Q: The target is a fungal stress-response A/B barrel domain-containing protein: MTVVHTVLLRFKEDAGADQVKMAIADLLDLKVKCVRADTKQPYMQVTSGGKDNSVEGLRVQQGFQYAFVMEFESTADRDYYAKSDPAHQAYVKTYMPIFEKVIVFDYSKMEF

The starting binder is a nanobody: QVQLQESGGGSVQPGGSLTLSCAASGYTSGAGPSGWFRQAPGKENEGVAAISGDGSGTTYADSVKGRFTISRDNAKDTVYLRMNSLKPEDTAIYYCASLLQPRGTNEWTLYWGQGTQVTVSS

Predicted starting complex, target first:
């Protein structure tokens, strides 16, 4: 069952532009760094993302700037990414200090 | 309201040990990744250690590997940092951060503690 893992991200106001650029690039690079422990094969896709350009104004007032969309073939792979994957945890350790807010929203495609 | 409270900071001599605690309150859903971060005078904030929500995965900064251990007790909503073999360069304000779901929400939100001072000097 495919799981879609959506992340909305707001960086701290005083975060340096170069730090933000690196944080985005390294987040996207997790598609190659995140591997299953037993097979050492990539298991996560980054299928979409970008900077907010919405016009309704409903989300801009909360200050979230970027969305990232990842896909997993199973809930087990999503759980490993979220809970155990050492590359993901190293990313969090490195970049969490420049984050202001993060929203994580997971769903199965077309399940309402 | 979700709150994180650090405790356990203080002054020690080089080679000493401290254990920091970070207690969370005000959330009703699963805990996500948590970490310890530090800011020394004149330096940027640095990630020290991180732990997954269920406690099964950990990672450390190279400068603290083998000396520091992060752990958690989810029954007590608390994350710990045991610091052994402390060095003067470990002197910093230590902050905890956790990704948590507040009561009444399905969103994971990042929360920070207010910090606790660790001083290592002879």
């Amino acid at each position: 069952m495919t799981v879609v893992h959506t992340v909305l991200l707001r960086f701290k106001e005083d975060a340096g532009a170069d730090q933000v650029k690196m944080a985005i690039a390294d987040l996207l690079d997790l598609k190659v760094k995140c591997v299953r422990a037993d097979t050492k094969q990539p298991y996560m896709q980054v299928t979409s993302g970008g900077k907010d350009n919405s016009v309704e104004g409903l989300r801009v007032q909360q200050g979230f700037q970027y969305a990232f969309v990842m896909e997993f073939e199973s809930t087990a792979d999503r759980d490993y990414y979220a809970k155990s994957d050492p590359a993901h945890q190293a990313y969090v350790k490195t970049y969490m200090p420049i984050f202001e807010k993060v929203i994580v929203f997971d769903y199965s495609k077309m399940e309402f | 309201q979700v709150q994180l409270q650090e405790s356990g900071g203080g002054s020690v001599q080089p080679g000493g040990s401290l254990t920091l605690s970070c207690a969370a309150s005000g959330y009703t859903s699963g805990a996500g990744p948590s970490g310890w971060f530090r800011q020394a005078p004149g330096k940027e904030n640095e990630g020290v250690a991180a732990i997954s929500g269920d406690g099964s995965g950990t990672t450390y900064a190279d400068s603290v590997k083998g000396r520091f251990t992060i752990s958690r007790d989810n029954a007590k909503d608390t994350v710990y940092l045991r610091m052994n073999s402390l060095k003067p360069e470990d002197t910093a304000i230590y902050y905890c951060a956790s990704l948590l779901q507040p009561r009444g929400t399905n969103e994971w939100t990042l929360y920070w503690g207010q910090g606790t001072q660790v001083t290592v000097s002879s």

Where do they meet?

A: Mainly along a helical stretch of the target. Numbering runs sequentially along each chain, not by an antibody scheme. The binder's CDR2 loop meets target Lys83, Gln89 and Lys93, its framework covers target Lys93, Met96 and Pro97, and CDR3 reaches target Met96, Ile103 and Val104. All structures and binding effects here are computed and would need confirming by experiment.

Q: What is the expected effect of changing binder Ser56 to Tyr and Leu99 to Asp?

A: Binding is likely impaired relative to the start. Ser56 only grazes target Ser84, as Leu99 does target Val102 and Val104, and the variant has no reliable placement. A charge beside two valines may be costly, but either substitution could be responsible.

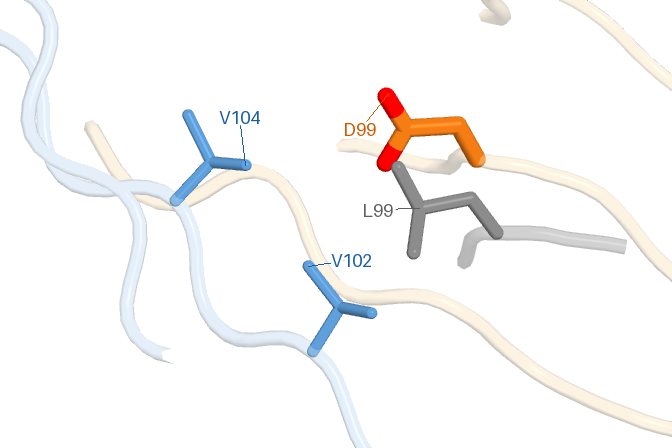
Leu99 to Asp near target Val102 and Val104, with the old side chain gray, the new one orange and target residues blue. Throughout, dashed lines are the polar contacts of just the one model drawn; a bond that most other predictions lack is treated as absent in the text.

Q: After Thr59 to Ile, does the binder attach better?

A: No, it is predicted to attach less well. In CDR2, Thr59 rests against target Gln89 and Lys93. Isoleucine removes its hydroxyl and adds bulk, but no dependable structure emerges to explain the loss.

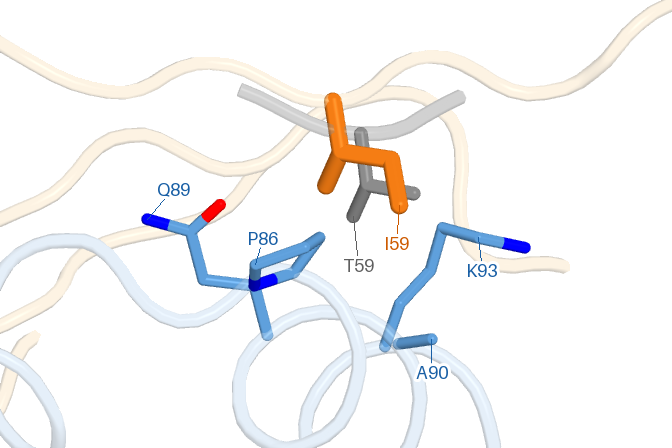
Thr59 to Ile beside target Gln89 and Lys93.

Q: Is the Trp108 to Tyr variant predicted to bind more weakly or more strongly?

A: Much more strongly, by prediction, and it becomes the running best. In CDR3, tryptophan lies against target Val104, whereas tyrosine makes a backbone-to-backbone hydrogen bond with Val102 in a target strand. The binder shifts: its Asp54 gains a salt bridge and its Gly57 a backbone hydrogen bond, both with target Lys83, while its Leu99 meets target Met96. Some framework contacts go. The smaller ring may let both loops seat better.

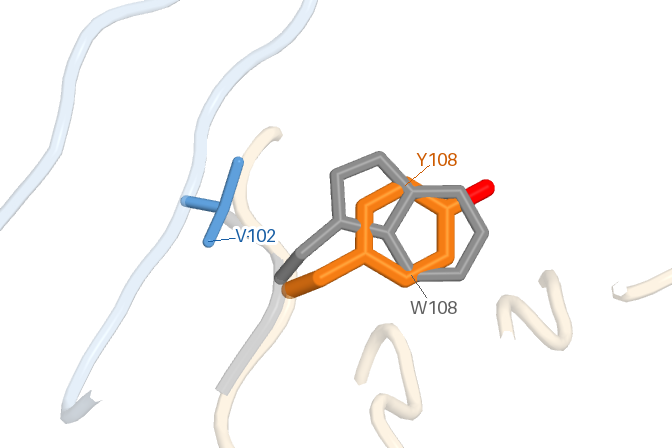
Trp108 to Tyr beside target Val102, with the old binder laid onto the new pose.

Q: Do Ser34 to Asp and Leu110 to Thr make the binder stickier?

A: No, far less sticky by prediction, with no trustworthy pose. Ser34 in CDR1 brushes target Met96. Leu110 nestles against target Met96, Pro97 and Phe99 and pairs its backbone with target Glu100. Both substitutions bring polarity to a greasy patch, a plausible penalty, though their effects cannot be separated.

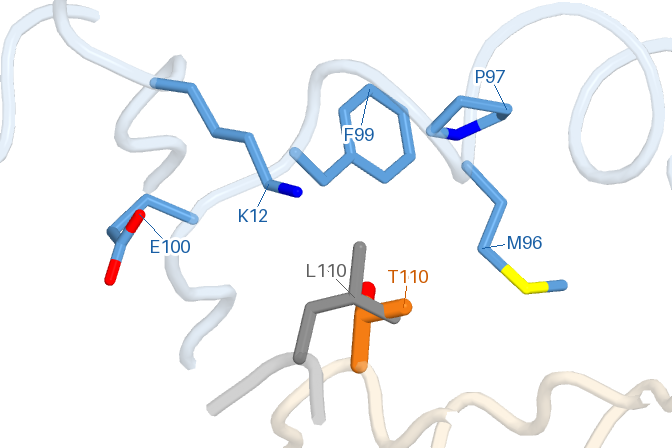
Leu110 to Thr among target Met96, Pro97, Phe99 and Glu100.

Q: Could Ala50 to Asp weaken the interaction?

A: Yes, it likely weakens it greatly. Ala50 in CDR2 sits against target Lys93, and the variant cannot be placed with confidence. Aspartate might seem a natural partner for lysine, but much of lysine is hydrocarbon, and a carboxylate may be crowded here without reaching the charged tip.

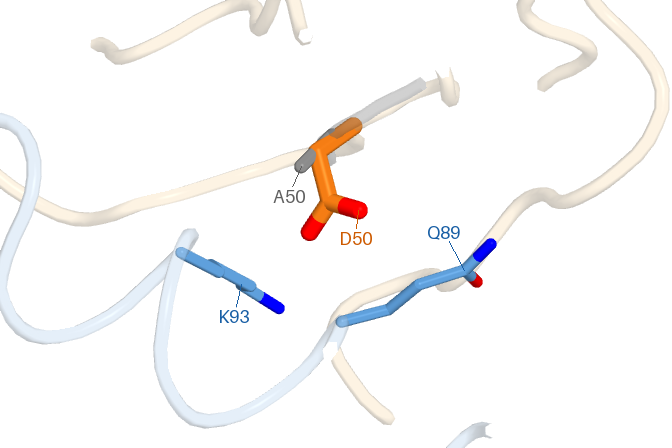
Ala50 to Asp beside target Gln89 and Lys93.

Q: Is the Gly57 to Ser variant tighter or looser than the running best?

A: Looser, as modelled. Glycine's backbone bond to target Lys83 gives way to a bond with the backbone of target Ser84 and contact with target Pro86. The binder shifts, losing its Asp54 salt bridge and its contact from Leu99 to target Met96. Glycine permits backbone shapes that other residues resist, and this CDR2 turn may need one.

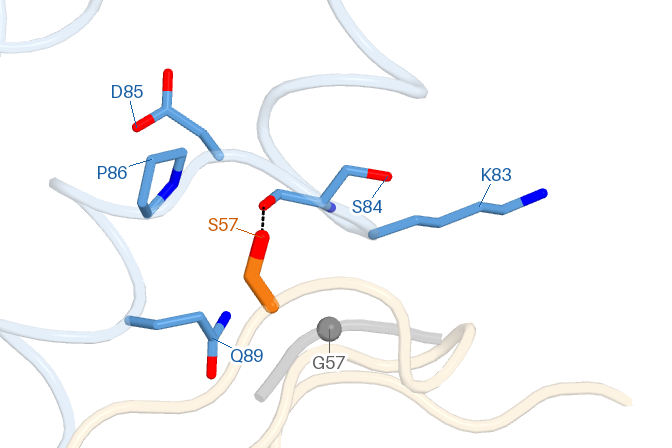
Gly57 to Ser near target Lys83, Ser84 and Pro86.

Q: What outcome is expected for Ser52 to Leu?

A: Binding is likely severely impaired. Binder Ser52 touches target Lys83 and hydrogen-bonds to its backbone. Leucine's side chain cannot make that bond and may be too bulky, although there is no convincing pose to inspect.

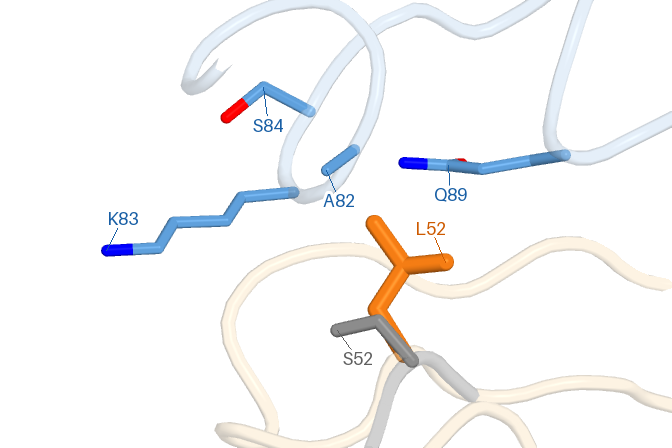
Ser52 to Leu near target Ala82, Lys83 and Ser84.

Q: Does the binder attach better after Ala97 to Ser?

A: No, it is expected to attach far less well. Binder Ala97, at the base of CDR3, hardly reaches target Met96, and the variant's placement is uncertain. The contacts do not explain so large a loss.

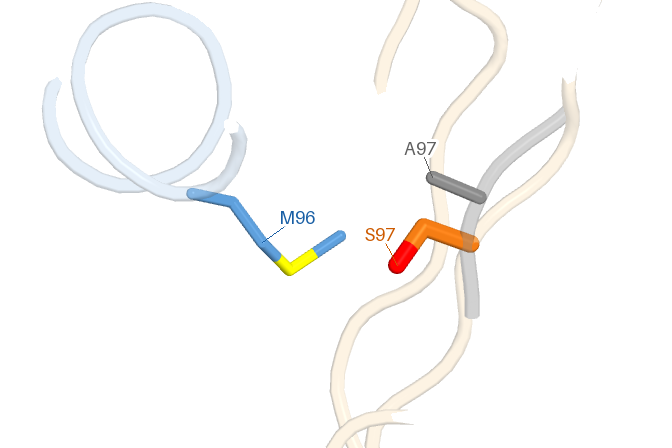
Binder Ala97 to Ser near target Met96.

Q: Is the variant with Glu107 to Asp and Tyr108 to His expected to bind more weakly or more strongly?

A: Far more weakly, as modelled. Binder Glu107 lies against target Lys101 and Ile103, forming a salt bridge with the lysine, while binder Tyr108 pairs with the backbone of target Val102. No reliable pose results. Aspartate's shorter reach or histidine's polarity could disturb this strand contact.

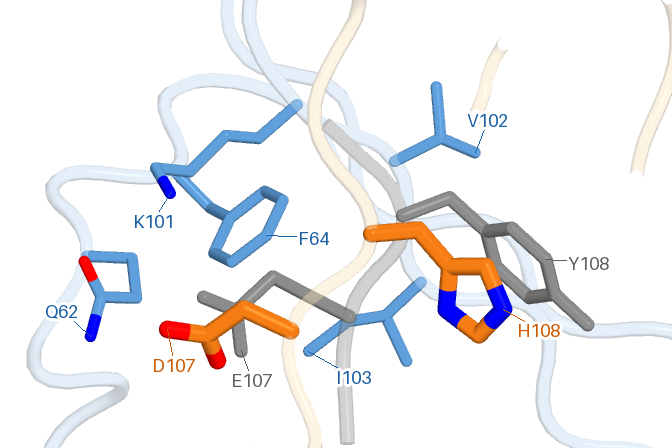
Glu107 to Asp and Tyr108 to His near target Lys101, Val102 and Ile103, with the variant laid onto the earlier design's pose.

Q: With Tyr108 in place, does Thr59 to Ile make the binder stickier?

A: Yes, it is predicted to be stickier and is carried forward. Isoleucine keeps threonine's contacts with target Gln89 and Lys93 and adds target Ala90. The backbones of binder Gly47 and Gly57 gain hydrogen bonds to target Lys93 and Gln89, respectively. The same substitution hurts the starting design, so the pose that comes with Tyr108 probably lets the extra hydrocarbon fit against the helix.

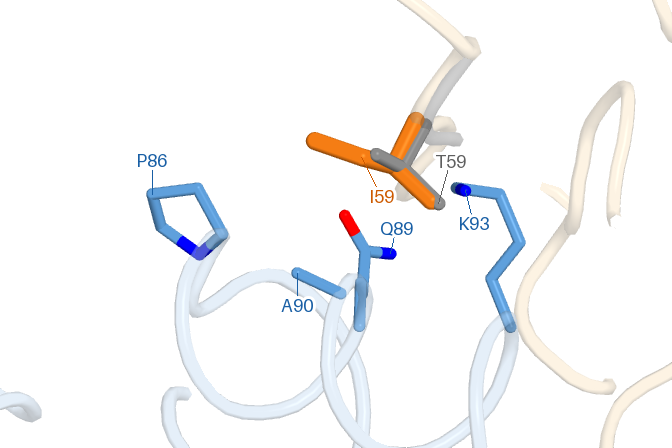
Thr59 to Ile beside target Gln89, Ala90 and Lys93.

Q: Could Ser52 to Asn with Gly57 to Ser weaken the interaction?

A: Yes, the pair likely weakens it sharply, leaving no dependable pose. Both original residues hydrogen-bond to the backbone of target Lys83, and enlarging them may spoil that close approach.

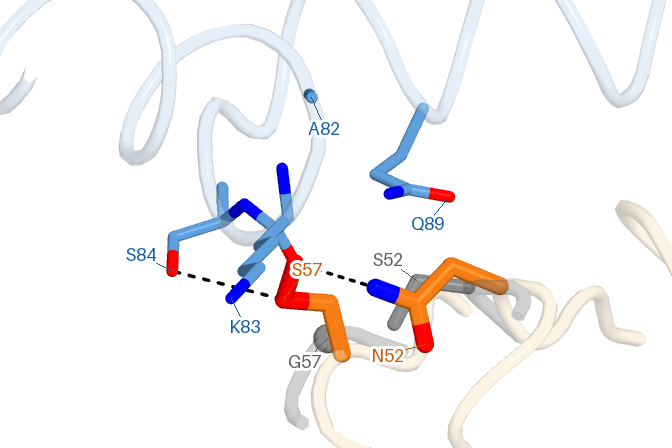
Ser52 to Asn and Gly57 to Ser near target Lys83, Ser84 and Gln89.

Q: Is the variant with Asp54 to Glu and Tyr108 to Met tighter or looser?

A: Tighter, by prediction, and both substitutions join the running best. Glu54 still touches target Lys83 but lacks aspartate's salt bridge. Met108 keeps the backbone bond with target Val102 and now also presses against that residue. Binder Thr109 gains a hydrogen bond to target Lys101, while binder Gly57 loses its bond to target Gln89. Flexible, nonpolar methionine plausibly suits the valine, but neither substitution is assessed alone.

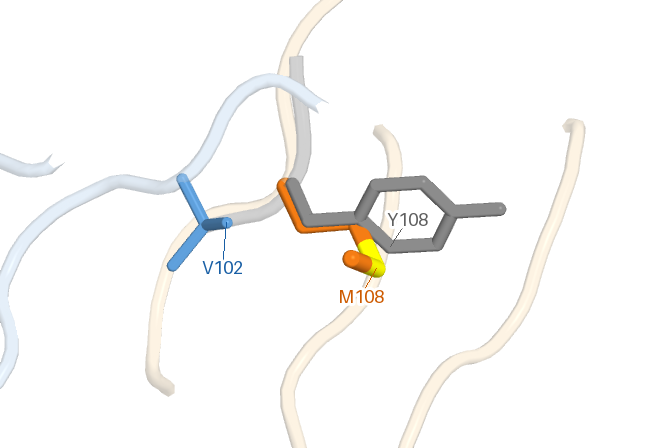
Tyr108 to Met beside target Val102.

Q: What is expected from Pro33 to Tyr with Gly57 to Ser?

A: Binding is likely much impaired. Pro33 in CDR1 touches target Val92, while tyrosine spreads further, bonding to the backbones of target Tyr81, Ser84 and Asp85. Yet the pose shifts: binder residue 57 trades its bond with target Lys83 for bonding to Gln89, and binder Leu99 leaves target Met96 and Val102. The new contacts apparently do not compensate, whichever substitution drives the loss.

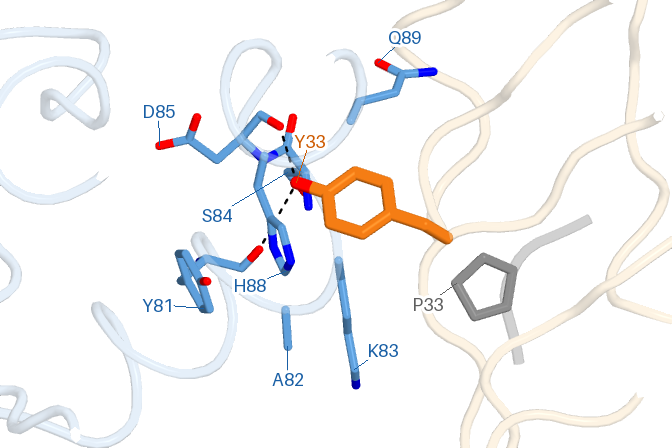
Pro33 to Tyr near target Tyr81, Ser84, Asp85 and His88.

Q: After Ser34 to Ile, does the binder attach better?

A: No, computed attachment is far poorer, with no clear pose. Serine only skims target Met96, and a greasier neighbour does not help. Branched isoleucine may lack room, as might aspartate in the earlier paired variant.

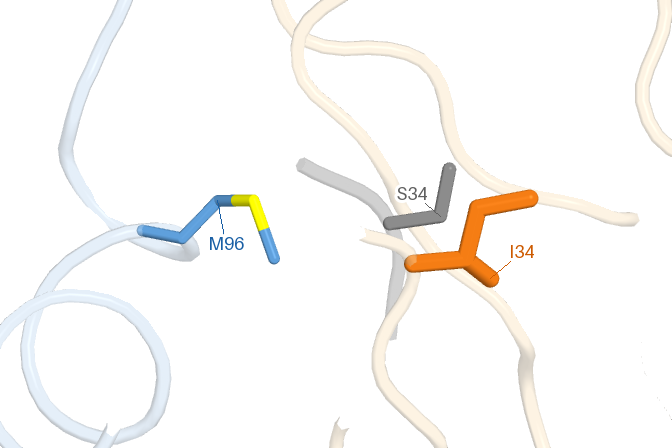
Ser34 to Ile near target Met96.

Q: Would Gly57 to Ser alone make the present running best weaker or stronger?

A: Much weaker, most likely. Again the backbone bond with target Lys83 is exchanged for a bond to target Ser84, and the binder shifts. Some framework contacts return, but binder Leu99 and Glu107 lose their packing against target Met96 and Lys101, respectively. A small change in CDR2 seems to unsettle CDR3 too.

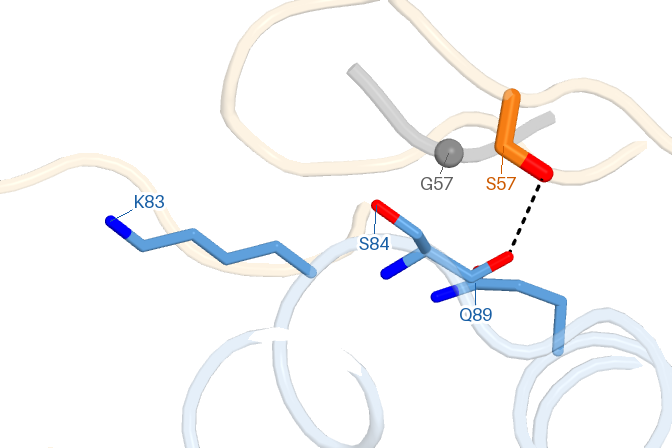
Gly57 to Ser near target Lys83, Ser84 and Gln89.

Q: Does Gly57 to Ser with Thr58 to Ala make the binder stickier?

A: No, it is predicted to be far less sticky and cannot be reliably placed. Binder Thr58 has no consistent target contact, and trimming it offers no rescue. Disrupting glycine's bond to target Lys83 could account for the result.

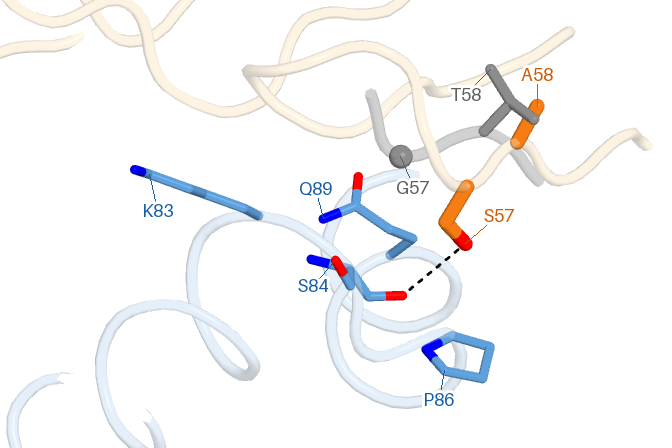
Gly57 to Ser and Thr58 to Ala near target Lys83, Pro86 and Gln89.

Q: Could Ser52 to Asn alone weaken the interaction?

A: Yes, it likely does. Asparagine keeps the hydrogen bond to the backbone of target Lys83 but loses serine's packing there. Binder Glu54 gains a salt bridge to that lysine, yet binder Gly57 loses its backbone bond, and binder Met108 its packing against target Val102. As with leucine, size seems to be the problem.

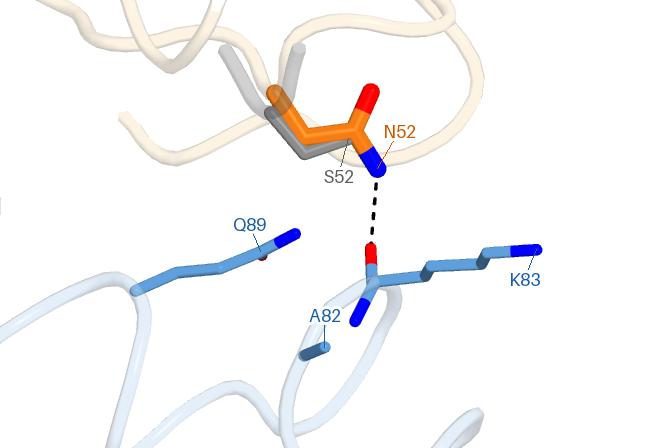
Ser52 to Asn near target Ala82, Lys83 and Gln89.

Q: Is Ser52 to Asn with Thr58 to Ala tighter or looser than the running best?

A: Far looser, as modelled. Around target Lys83 the changes resemble those from asparagine alone, and Ala58 merely grazes target Gln89. The contacts do not explain the larger loss; threonine may help support the loop's shape.

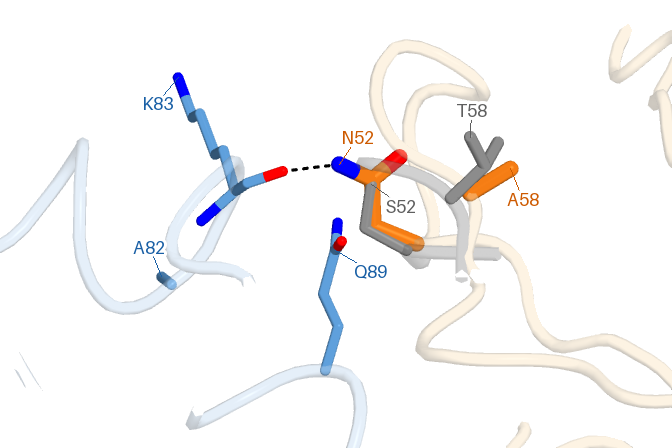
Ser52 to Asn and Thr58 to Ala near target Ala82, Lys83 and Gln89.

Q: Which design is best overall?

A: The one carrying Asp54 to Glu, Thr59 to Ile and Trp108 to Met, the last by way of tyrosine. It is predicted to bind far better than the start, with moderate confidence in the modelled interface.

Its sequence is: QVQLQESGGGSVQPGGSLTLSCAASGYTSGAGPSGWFRQAPGKENEGVAAISGEGSGTIYADSVKGRFTISRDNAKDTVYLRMNSLKPEDTAIYYCASLLQPRGTNEMTLYWGQGTQVTVSS

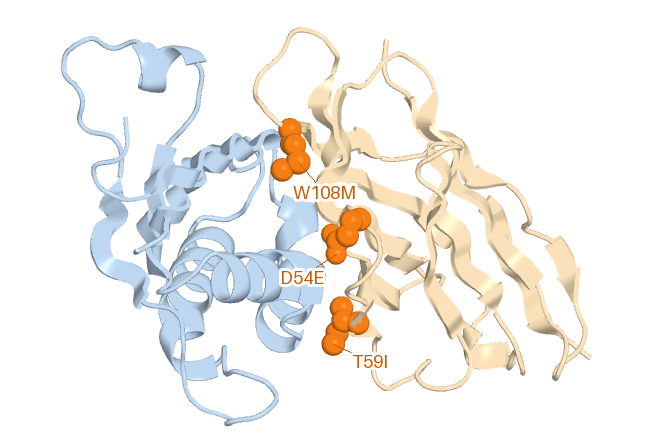
The whole final complex, with the target pale blue, the binder pale orange and side chains that differ from the start as orange spheres.

Q: What does this target want from a binder?

A: The predictions favor backbone hydrogen bonds at two places, with nonpolar packing between them. At target Lys83, they favor small binder residues, Ser52 and Gly57; a salt bridge from binder position 54 appears dispensable. At the target strand, binder Met108 and Leu110 pair with the backbones of Val102 and Glu100, while binder Glu107 offers a negative charge to target Lys101. At binder position 108, tyrosine fares better than tryptophan, and methionine better again when accompanied by Glu54.

In between, the favored design sets small Ala50 against target Lys93, Ile59 along the helix once Trp108 is replaced, and hydrophobic Phe37, Leu99 and Leu110 around target Met96.

The predictions argue against enlarging binder Ser34, Ser52 or Gly57, putting aspartate at binder position 50 or serine at 97, and, less certainly, making the binder's interface leucines polar. Added contacts look useful chiefly when the bonds to the target's backbone survive.